Substitutions in an antibody Fv directed at an actinomycete HMA domain

The binder covers a glutamate-rich surface of an HMA domain-containing protein from Actinomycetes, formed by two helical stretches and the loop that follows the second. The binder is an antibody Fv. All structures and binding outcomes described here are computed, and none has been measured.

Target sequence: MTTTVNVAGMTCGHCVSSVKEELAEVPGVTAVDVDLHSGGVSPVTIESSRELAPAEITEAVAEAGYSVA

Starting design: VH: EVQLVESGGGLVQPGGSLRLSCSASGFIFSIHRMHWVRQVPGKGLVWISFTNLFGDNIAYADSVRGRFIISRDNAKNTLYLEMNNLRGEDTAVYYCARSQQRAFDWGQGTLVTVSS VL: DIQLTQSPDSLAVSLGERATINCKSSQSLAGRDPTIQRLNWYQQRPGQPPRLLIHWGDVRASGVPDRFSGSGFGTDFTLTITSLQAEDVAIYYCQQSKTRPSTFGQGTKLEIK

Here is the predicted structure of the unmutated complex.
């Protein structure tokens, strides 16, 4: 399954790594890709073995230090 | 400004119960993971419990499992810790914490004293 | 569980001098991206809650003076305080945030000599 969300506030490689790590720890997530648009909204594509609740994604992104747009 | 204000601490006898509250402001409480950490006076920091945003992913330190219950009320921006069957070793300052980037923002703490 | 051992347990340093506090982890604290080290430092002044100083091993938290710095990689980490000031009297804790349960070092008490 593939889910795409827009994430605001990412500016650098540490930002990308933080978001990828928190999303990768969500049960069922198998891959995370970030299309970084520094200073704006960056699309994040999540591959998973199950349907993800939007709130799970929102929590993981918040823990990483950013927000779902 | 993140603010966390704990309350509900006090003196209780062994075997007793207390319920701690943590009032949160300055951030969107409902989307953040929340923690309890305690500190025996004059000693170090020990993590106790964690809850996710819905309260459906919860963890406890072994020393409190089965006796303490973490919960949250997102409508009231409040985190709770119900403490049952209290023992002398539970005497500590209890801190509420919000994690972000896996680091904690801390409340002021509330003292729980378990003594005969 | 990941164990953290701080050294020294206490130290006394003259005003204006450098203090160095070490934290050793039983396991590597590198994240998936090794430029992120899952090691935090906190300051706890007498009668106050802990205050975040450093996260990701070496990134100062907002409002923390640049005389505080973190360094280290893998299992060995250092907090350095230069130009020591009276308000730096505190207990300093390291914390690992790589695995649950998150664990803390035993603390290092810093005093003015």
């Amino acid at each position: 399954m593939t889910t795409t969300v827009n994430v605001a506030g990412m500016t650098c490689g540490h930002c990308v790594s933080s978001v990828k790590e928190e999303l990768a720890e969500v049960p069922g997530v198998t891959a995370v890709d970030v299309d970084l648009h520094s200073g704006g909204v960056s699309p994040v594509t999540i591959e998973s073995s199950r349907e993800l609740a939007p709130a799970e994604i929102t929590e993981a992104v918040a823990e990483a230090g950013y927000s779902v747009a | 400004e993140v603010q966390l204000v704990e309350s509900g601490g006090g003196l209780v006898q062994p075997g007793g119960s207390l319920r701690l509250s943590c009032s949160a402001s300055g951030f969107i409480f409902s989307i953040h993971r929340m923690h309890w950490v305690r500190q025996v006076p004059g000693k170090g920091l020990v993590w106790i419990s964690f809850t996710n945003l819905f309260g459906d992913n919860i963890a406890y330190a072994d020393s409190v499992r089965g006796r303490f219950i973490i919960s949250r009320d997102n409508a009231k921006n409040t985190l709770y810790l119900e403490m049952n069957n209290l023992r002398g070793e539970d005497t500590a300052v209890y801190y509420c914490a919000r994690s972000q980037q896996r680091a904690f923002d801390w409340g002021q703490g509330t003292l729980v004293t378990v003594s005969s | 569980d990941i164990q953290l051992t701080q050294s020294p347990d206490s130290l006394a340093v003259s005003l204006g001098e450098r203090a160095t506090i070490n934290c050793k982890s039983s396991q590597s604290l590198a994240g998936r991206d090794p430029t992120i080290q899952r090691l935090n430092w906190y300051q706890q002044r007498p009668g106050q809650p802990p205050r975040l100083l450093i996260h990701w091993g070496d990134v100062r938290a907002s409002g923390v003076p640049d005389r505080f710095s973190g360094s280290g990689f893998g299992t060995d980490f250092t907090l350095t305080i230069t130009s020591l000031q009276a308000e730096d009297v505190a207990i300093y804790y390291c914390q690992q945030s790589k695995t649950r349960p998150s664990t803390f070092g035993q603390g290092t008490k810093l005093e003015i000599k």

Binder residues carry the prefix H: (heavy chain) or L: (light chain), and target residues have no prefix. Numbering is sequential along each chain and follows no antibody convention. At the start, the light chain lies along the first helix, around His14 to Glu21. The heavy chain covers the second helix and loop, from Ala55 to Gly65, and reaches across to Glu22 and Glu25. Each variant is built on the best design so far, called the working design, and compared with it.

1. Next to the starting design, the H:Phe54 to Leu variant is predicted to bind the target better. Both side chains pack against Ala55 from CDR-H2, so an aliphatic group appears sufficient for this small nonpolar patch. Elsewhere, L:Arg32 gains contact with Ala24 and a salt bridge to Glu25. The local contacts do not explain the improvement. H:Leu54 is carried forward.

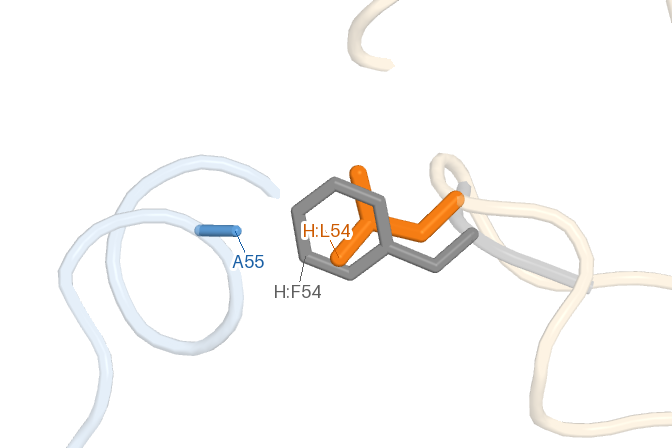
H:Phe54 to Leu beside Ala55, with the old side chain in gray, the new one in orange and target residues in blue. Each close-up shows one of several predicted models, with close polar atoms joined by dashes; the text counts only contacts that most of the models share.

2. The H:His32 to Thr variant is assessed here, and its predicted binding is weaker than that of the working design. The histidine in CDR-H1 rests against Ala62, whereas threonine makes no lasting contact with the target. The shorter, branched side chain probably cannot reach the alanine. Histidine stays.

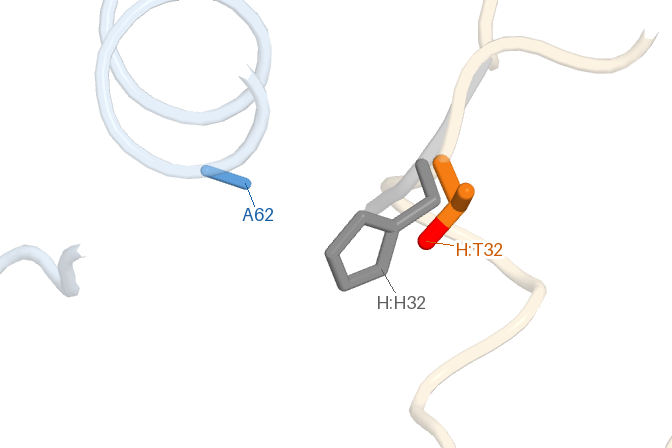
H:His32 to Thr, shown with Ala62.

3. With H:Ile31 to Leu, H:Leu53 to Arg and H:Arg102 to Ile together, the binder is predicted to underperform the working design by a wide margin. Beforehand, H:Ile31 packs against Thr58 and Ala62, and H:Leu53 against Ala55 and Glu59. H:Arg102, in CDR-H3, forms a salt bridge with Glu22 and a backbone hydrogen bond to Glu63. The variant cannot be placed reliably on the target, so its contacts are unknown. Losing a positive charge beside the glutamates is a plausible cause, but the substitutions are not separated here. None is kept.

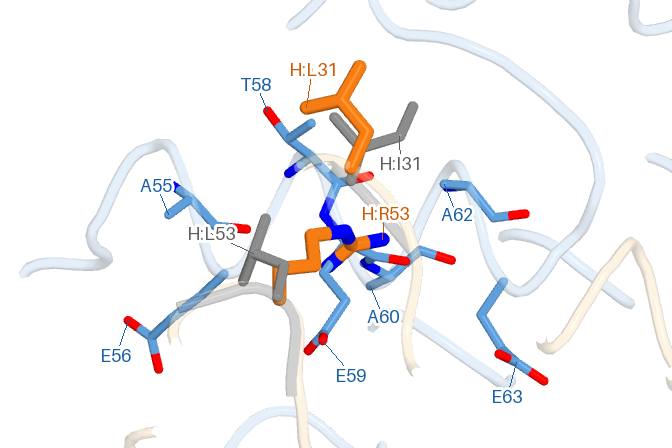
H:Leu53 to Arg and H:Ile31 to Leu, overlaid on the earlier design's pose, with Ala55, Thr58, Glu59, Ala62 and neighbouring residues.

4. Compared with the working design, the L:Arg32 to Asn variant is expected to bind about equally well. The arginine in CDR-L1 lies against Glu21 and Ala24 and pairs with Glu25. Asparagine gives up the Ala24 and Glu25 contacts, but stays against Glu21 and makes a backbone hydrogen bond to it. This particular salt bridge therefore seems dispensable. The substitution is not adopted.

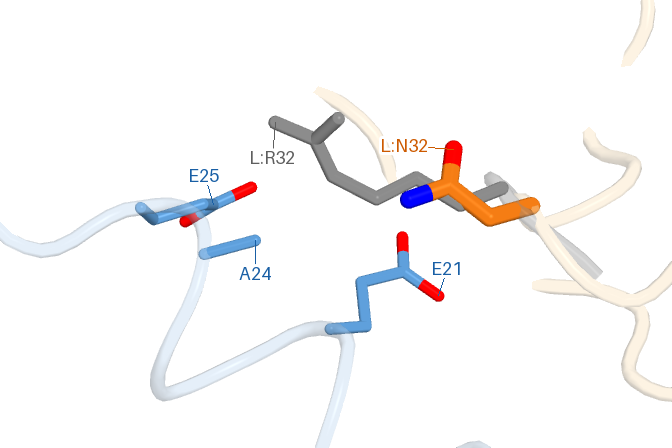
L:Arg32 to Asn, shown with Glu21, Ala24 and Glu25.

5. The variant combining H:Leu53 to Met, L:Thr35 to Pro and L:Ile36 to Val has weaker computed binding than the working design. Methionine reproduces the leucine's contacts with Ala55 and Glu59. Proline, which has no hydrogen-bond donor, loses the threonine's bond to His14, and valine touches His14 where isoleucine touched Ser17.

Other contacts shift too. H:Gln101 gains a hydrogen bond to Tyr66, L:Pro34 meets Ser17 and L:Arg100 pairs with Glu25. Meanwhile H:Leu54 leaves Ala55, L:Arg32 stops packing on Glu21 and H:Arg102 loses its backbone bond to Glu63. The pattern suggests a slightly reseated binder, with no single substitution clearly responsible. All three are dropped.

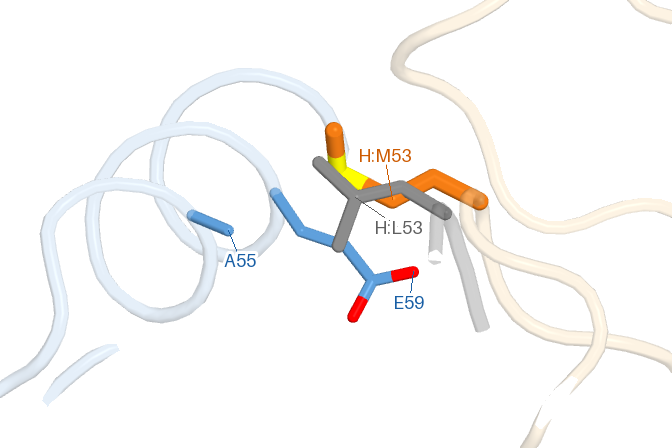
H:Leu53 to Met, shown with Ala55 and Glu59.

6. With L:Trp56 changed to Ser, the binder is predicted to perform like the working design. The tryptophan in CDR-L2 covers His14 and Ser18, and serine holds no persistent contact. H:Gln101 gains a hydrogen bond to Ser18 while leaving Gly65, and H:Arg102 settles against Efficient packing partner Glu63. Either the large ring contributes little or these adjustments offset its removal. Tryptophan stays.

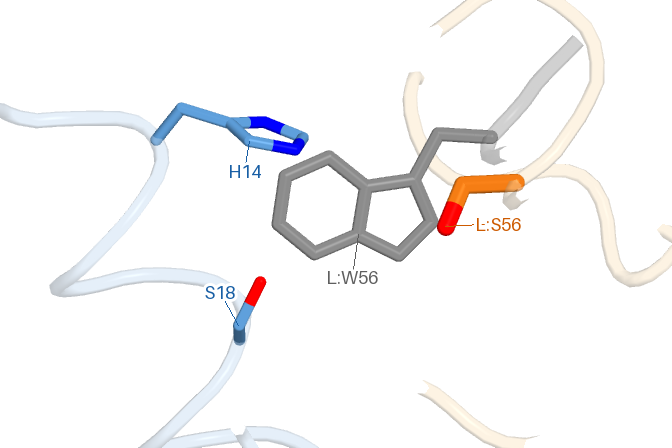
L:Trp56 to Ser, shown with His14 and Ser18.

7. Next to the working design, the L:Arg38 to Tyr variant is predicted to bind better. The arginine in CDR-L1 forms salt bridges with Glu21 and Glu22. Tyrosine instead packs against Glu21, and L:Arg32 takes up a salt bridge to that glutamate. Ring packing combined with charge pairing by a neighbour may account for the gain. L:Tyr38 enters the working design.

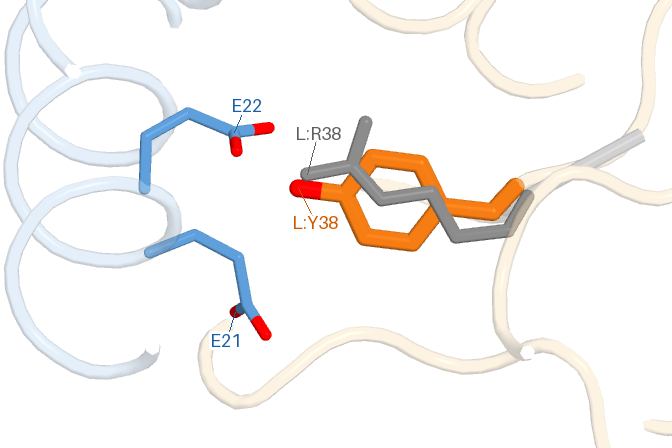
L:Arg38 to Tyr, shown with Glu21 and Glu22.

8. For the L:Thr35 to Ile variant, modelled binding is on par with that of the working design. The hydrogen bond to His14 gives way to nonpolar contact with the same residue, and L:Ile36 gains contact with Ser18. The histidine ring appears to accept either kind of partner. Threonine is retained.

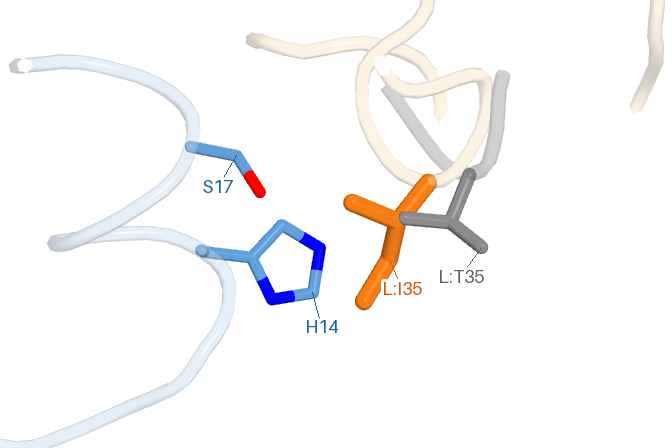
L:Thr35 to Ile, shown with His14 and Ser17.

9. Carrying H:His32 to Gly, H:Arg102 to Gly and L:Asp33 to Asn, the binder is predicted to fall far short of the working design. The original residues supply packing on Ala62, the links to Glu22 and Glu63, and a hydrogen bond to Ser17, respectively. No dependable bound arrangement emerges for the variant. Glycine removes a side chain and can loosen a loop, and both positions receiving it were also changed in earlier variants with weaker predicted binding. The share of each substitution remains unresolved, and none is kept.

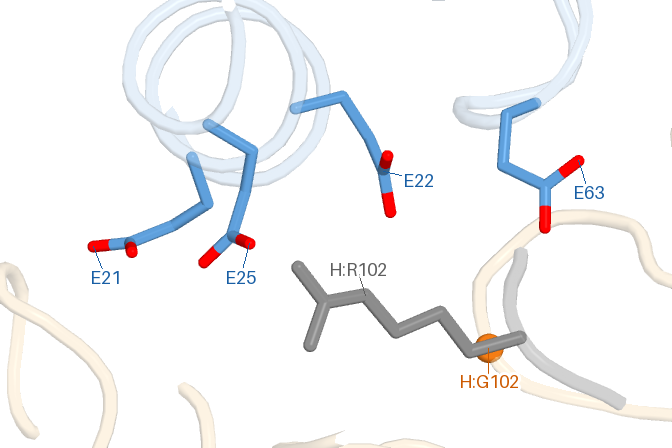
H:Arg102 to Gly, shown with Glu21, Glu22, Glu25 and Glu63.

10. Compared with the working design, the variant with H:Leu53 to Ser, H:Gln101 to Arg and L:Tyr38 to Arg is expected to bind better. Serine gives up Ala55, but keeps the packing and backbone bond to Glu59 and adds a hydrogen bond suited to its carboxylate. H:Arg101 preserves the backbone-to-backbone bond with Glu63 and the packing on Gly65, while its other hydrogen bond moves from the backbone of Ala64 to that of Gly65. A positive charge may suit this spot, where carbonyl groups are exposed at the end of a helix.

L:Arg38 restores the salt bridges to Glu21 and Glu22, and L:Ile36 gains contact with Ser18. The salt bridges from H:Arg33 to Glu63 and from L:Arg32 to Glu21 lapse, as does a hydrogen bond from L:Thr35 to His14. The gain belongs to the set and does not show that arginine is preferable to tyrosine at L:38. All three substitutions are carried forward.

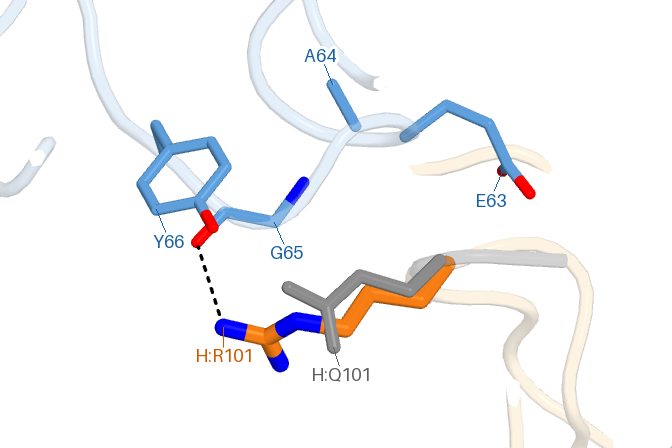
H:Gln101 to Arg, shown with Glu63, Ala64, Gly65 and Tyr66.

11. The H:Gln100 to Val variant has predicted binding comparable to that of the working design. Glutamine packs against Gly65 from CDR-H3, whereas valine only grazes Ala62, Glu63 and Gly65. H:Arg33 regains its salt bridge to Glu63, and L:Thr35 its hydrogen bond to His14. The glutamine's contact seems minor or readily compensated. Valine is not adopted.

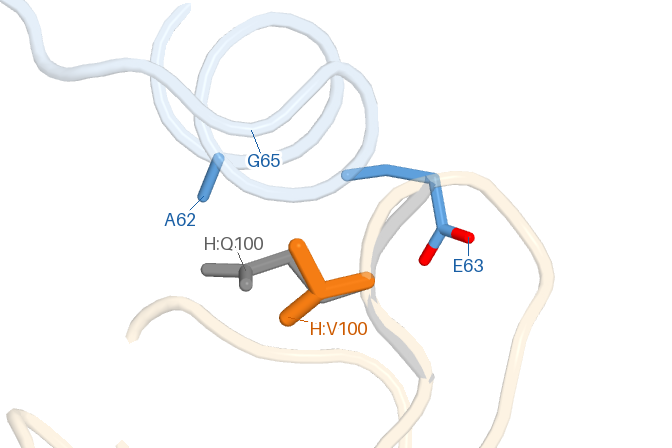
H:Gln100 to Val, shown with Ala62, Glu63 and Gly65.

12. With L:Arg32 changed to Thr, the binder is computed to match the working design. Packing on Glu21 and Ala24 disappears, while the backbone hydrogen bond to Glu21 persists. As with asparagine, the long charged side chain appears unnecessary. The working design is unchanged.

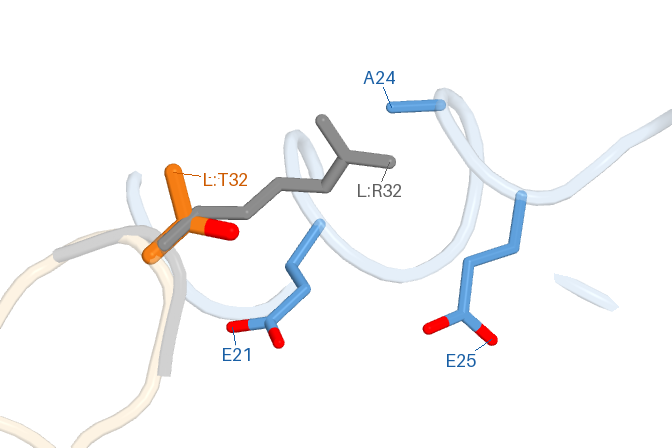
L:Arg32 to Thr, shown with Glu21, Ala24 and Glu25.

13. Next to the working design, the L:Thr35 to Ser variant is predicted to bind equally well. Both residues make a backbone hydrogen bond to His14, which evidently does not need the threonine's methyl group. Threonine stays.

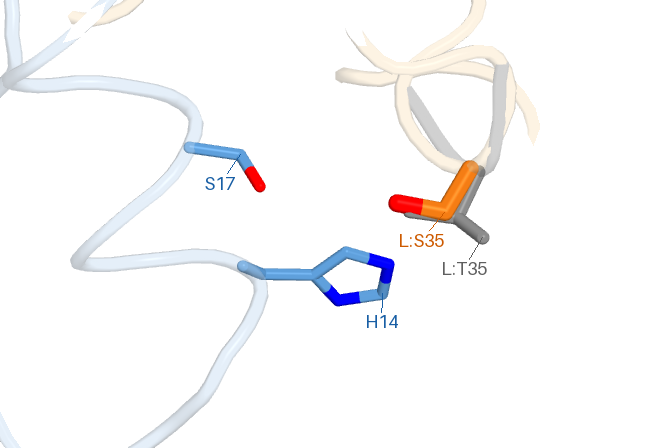
L:Thr35 to Ser, shown with His14 and Ser17.

14. For the L:Arg32 to Ile variant, expected binding is level with that of the working design. Isoleucine keeps the backbone bond and packing at Glu21 but loses Ala24, and L:Thr35 gains a hydrogen bond to His14. Charged, polar and nonpolar residues all fare alike at L:32, which suggests that side-chain identity matters little there. Arginine is retained.

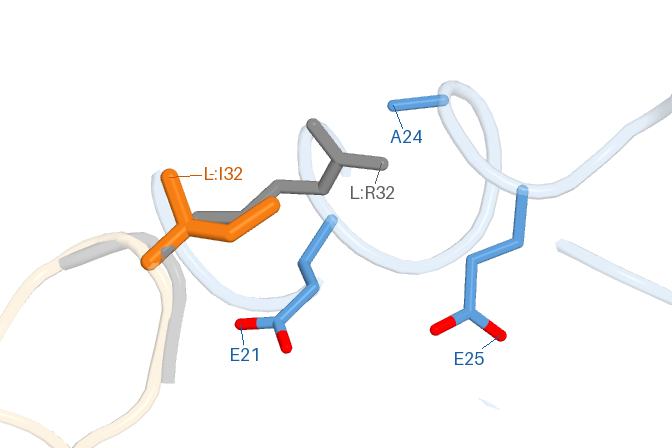
L:Arg32 to Ile, shown with Glu21, Ala24 and Glu25.

15. With H:Arg102 changed to Leu, the binder is predicted to underperform the working design severely. In the working design this arginine forms salt bridges with Glu21, Glu22 and Glu25 and a backbone hydrogen bond to Glu63, linking the two helices. Leucine merely brushes Glu22 and Glu63, and L:Ile36 loses Ser18. New bonds from H:Arg33 to Glu63 and from L:Asp33 to Glu21 do not compensate.

This variant isolates the position. A nonpolar side chain probably leaves the clustered carboxylates without a central counter-charge, which could also explain much of the loss in variants 3 and 9. Arginine stays.

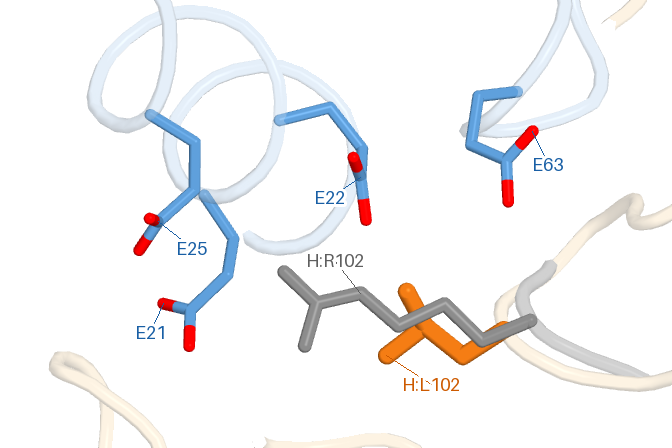
H:Arg102 to Leu, shown with Glu21, Glu22, Glu25 and Glu63.

16. Compared with the working design, the H:Arg33 to Gly variant is predicted to bind worse. The arginine in CDR-H1 spans both helices, pairing with Glu22 and Glu59 and packing against Glu59 and Glu63. Glycine keeps only a marginal contact with Glu59. The loss of both charge and packing is the likely cause, and the substitution is discarded.

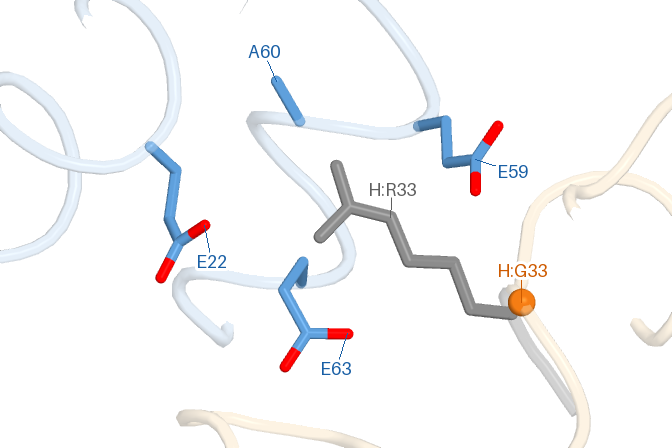
H:Arg33 to Gly, shown with Glu22, Glu59, Ala60 and Glu63.

The best design overall is variant 10, which differs from the start by H:Leu53 to Ser, H:Phe54 to Leu and H:Gln101 to Arg. Its predicted binding is far better than that of the starting design, and its interface is modelled with confidence.

Final design: VH: EVQLVESGGGLVQPGGSLRLSCSASGFIFSIHRMHWVRQVPGKGLVWISFTNSLGDNIAYADSVRGRFIISRDNAKNTLYLEMNNLRGEDTAVYYCARSQRRAFDWGQGTLVTVSS VL: DIQLTQSPDSLAVSLGERATINCKSSQSLAGRDPTIQRLNWYQQRPGQPPRLLIHWGDVRASGVPDRFSGSGFGTDFTLTITSLQAEDVAIYYCQQSKTRPSTFGQGTKLEIK

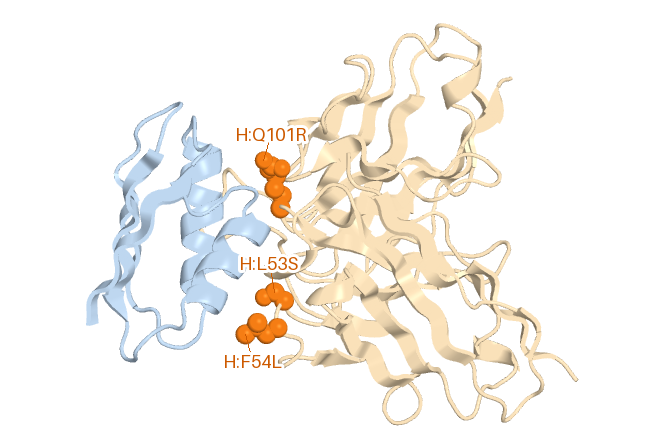
The whole final complex, with the target in pale blue, the binder in pale orange and side chains that differ from the start as orange spheres.

On this target, the predictions favor long, positively charged side chains that reach the glutamates of both helices. H:Arg102, facing Glu21, Glu22 and Glu25, matters most, followed by H:Arg33 between Glu22 and Glu59. They also favor a side chain at H:32 that reaches Ala62, as histidine does, and leucine over phenylalanine at H:54 against Ala55. A small hydrogen-bond donor at H:53 beside Glu59 and an arginine at H:101 beside Gly65 are supported only as part of a combination.

Not every salt bridge is needed: L:38 can meet Glu21 with either tyrosine or arginine, and L:32 accepts varied chemistry. The single substitutions tried at L:35, L:56 and H:100 likewise leave predicted binding about the same. The changes to avoid, according to the predictions, are a nonpolar residue or glycine at H:102, removal of the H:33 side chain, and shortening of H:32.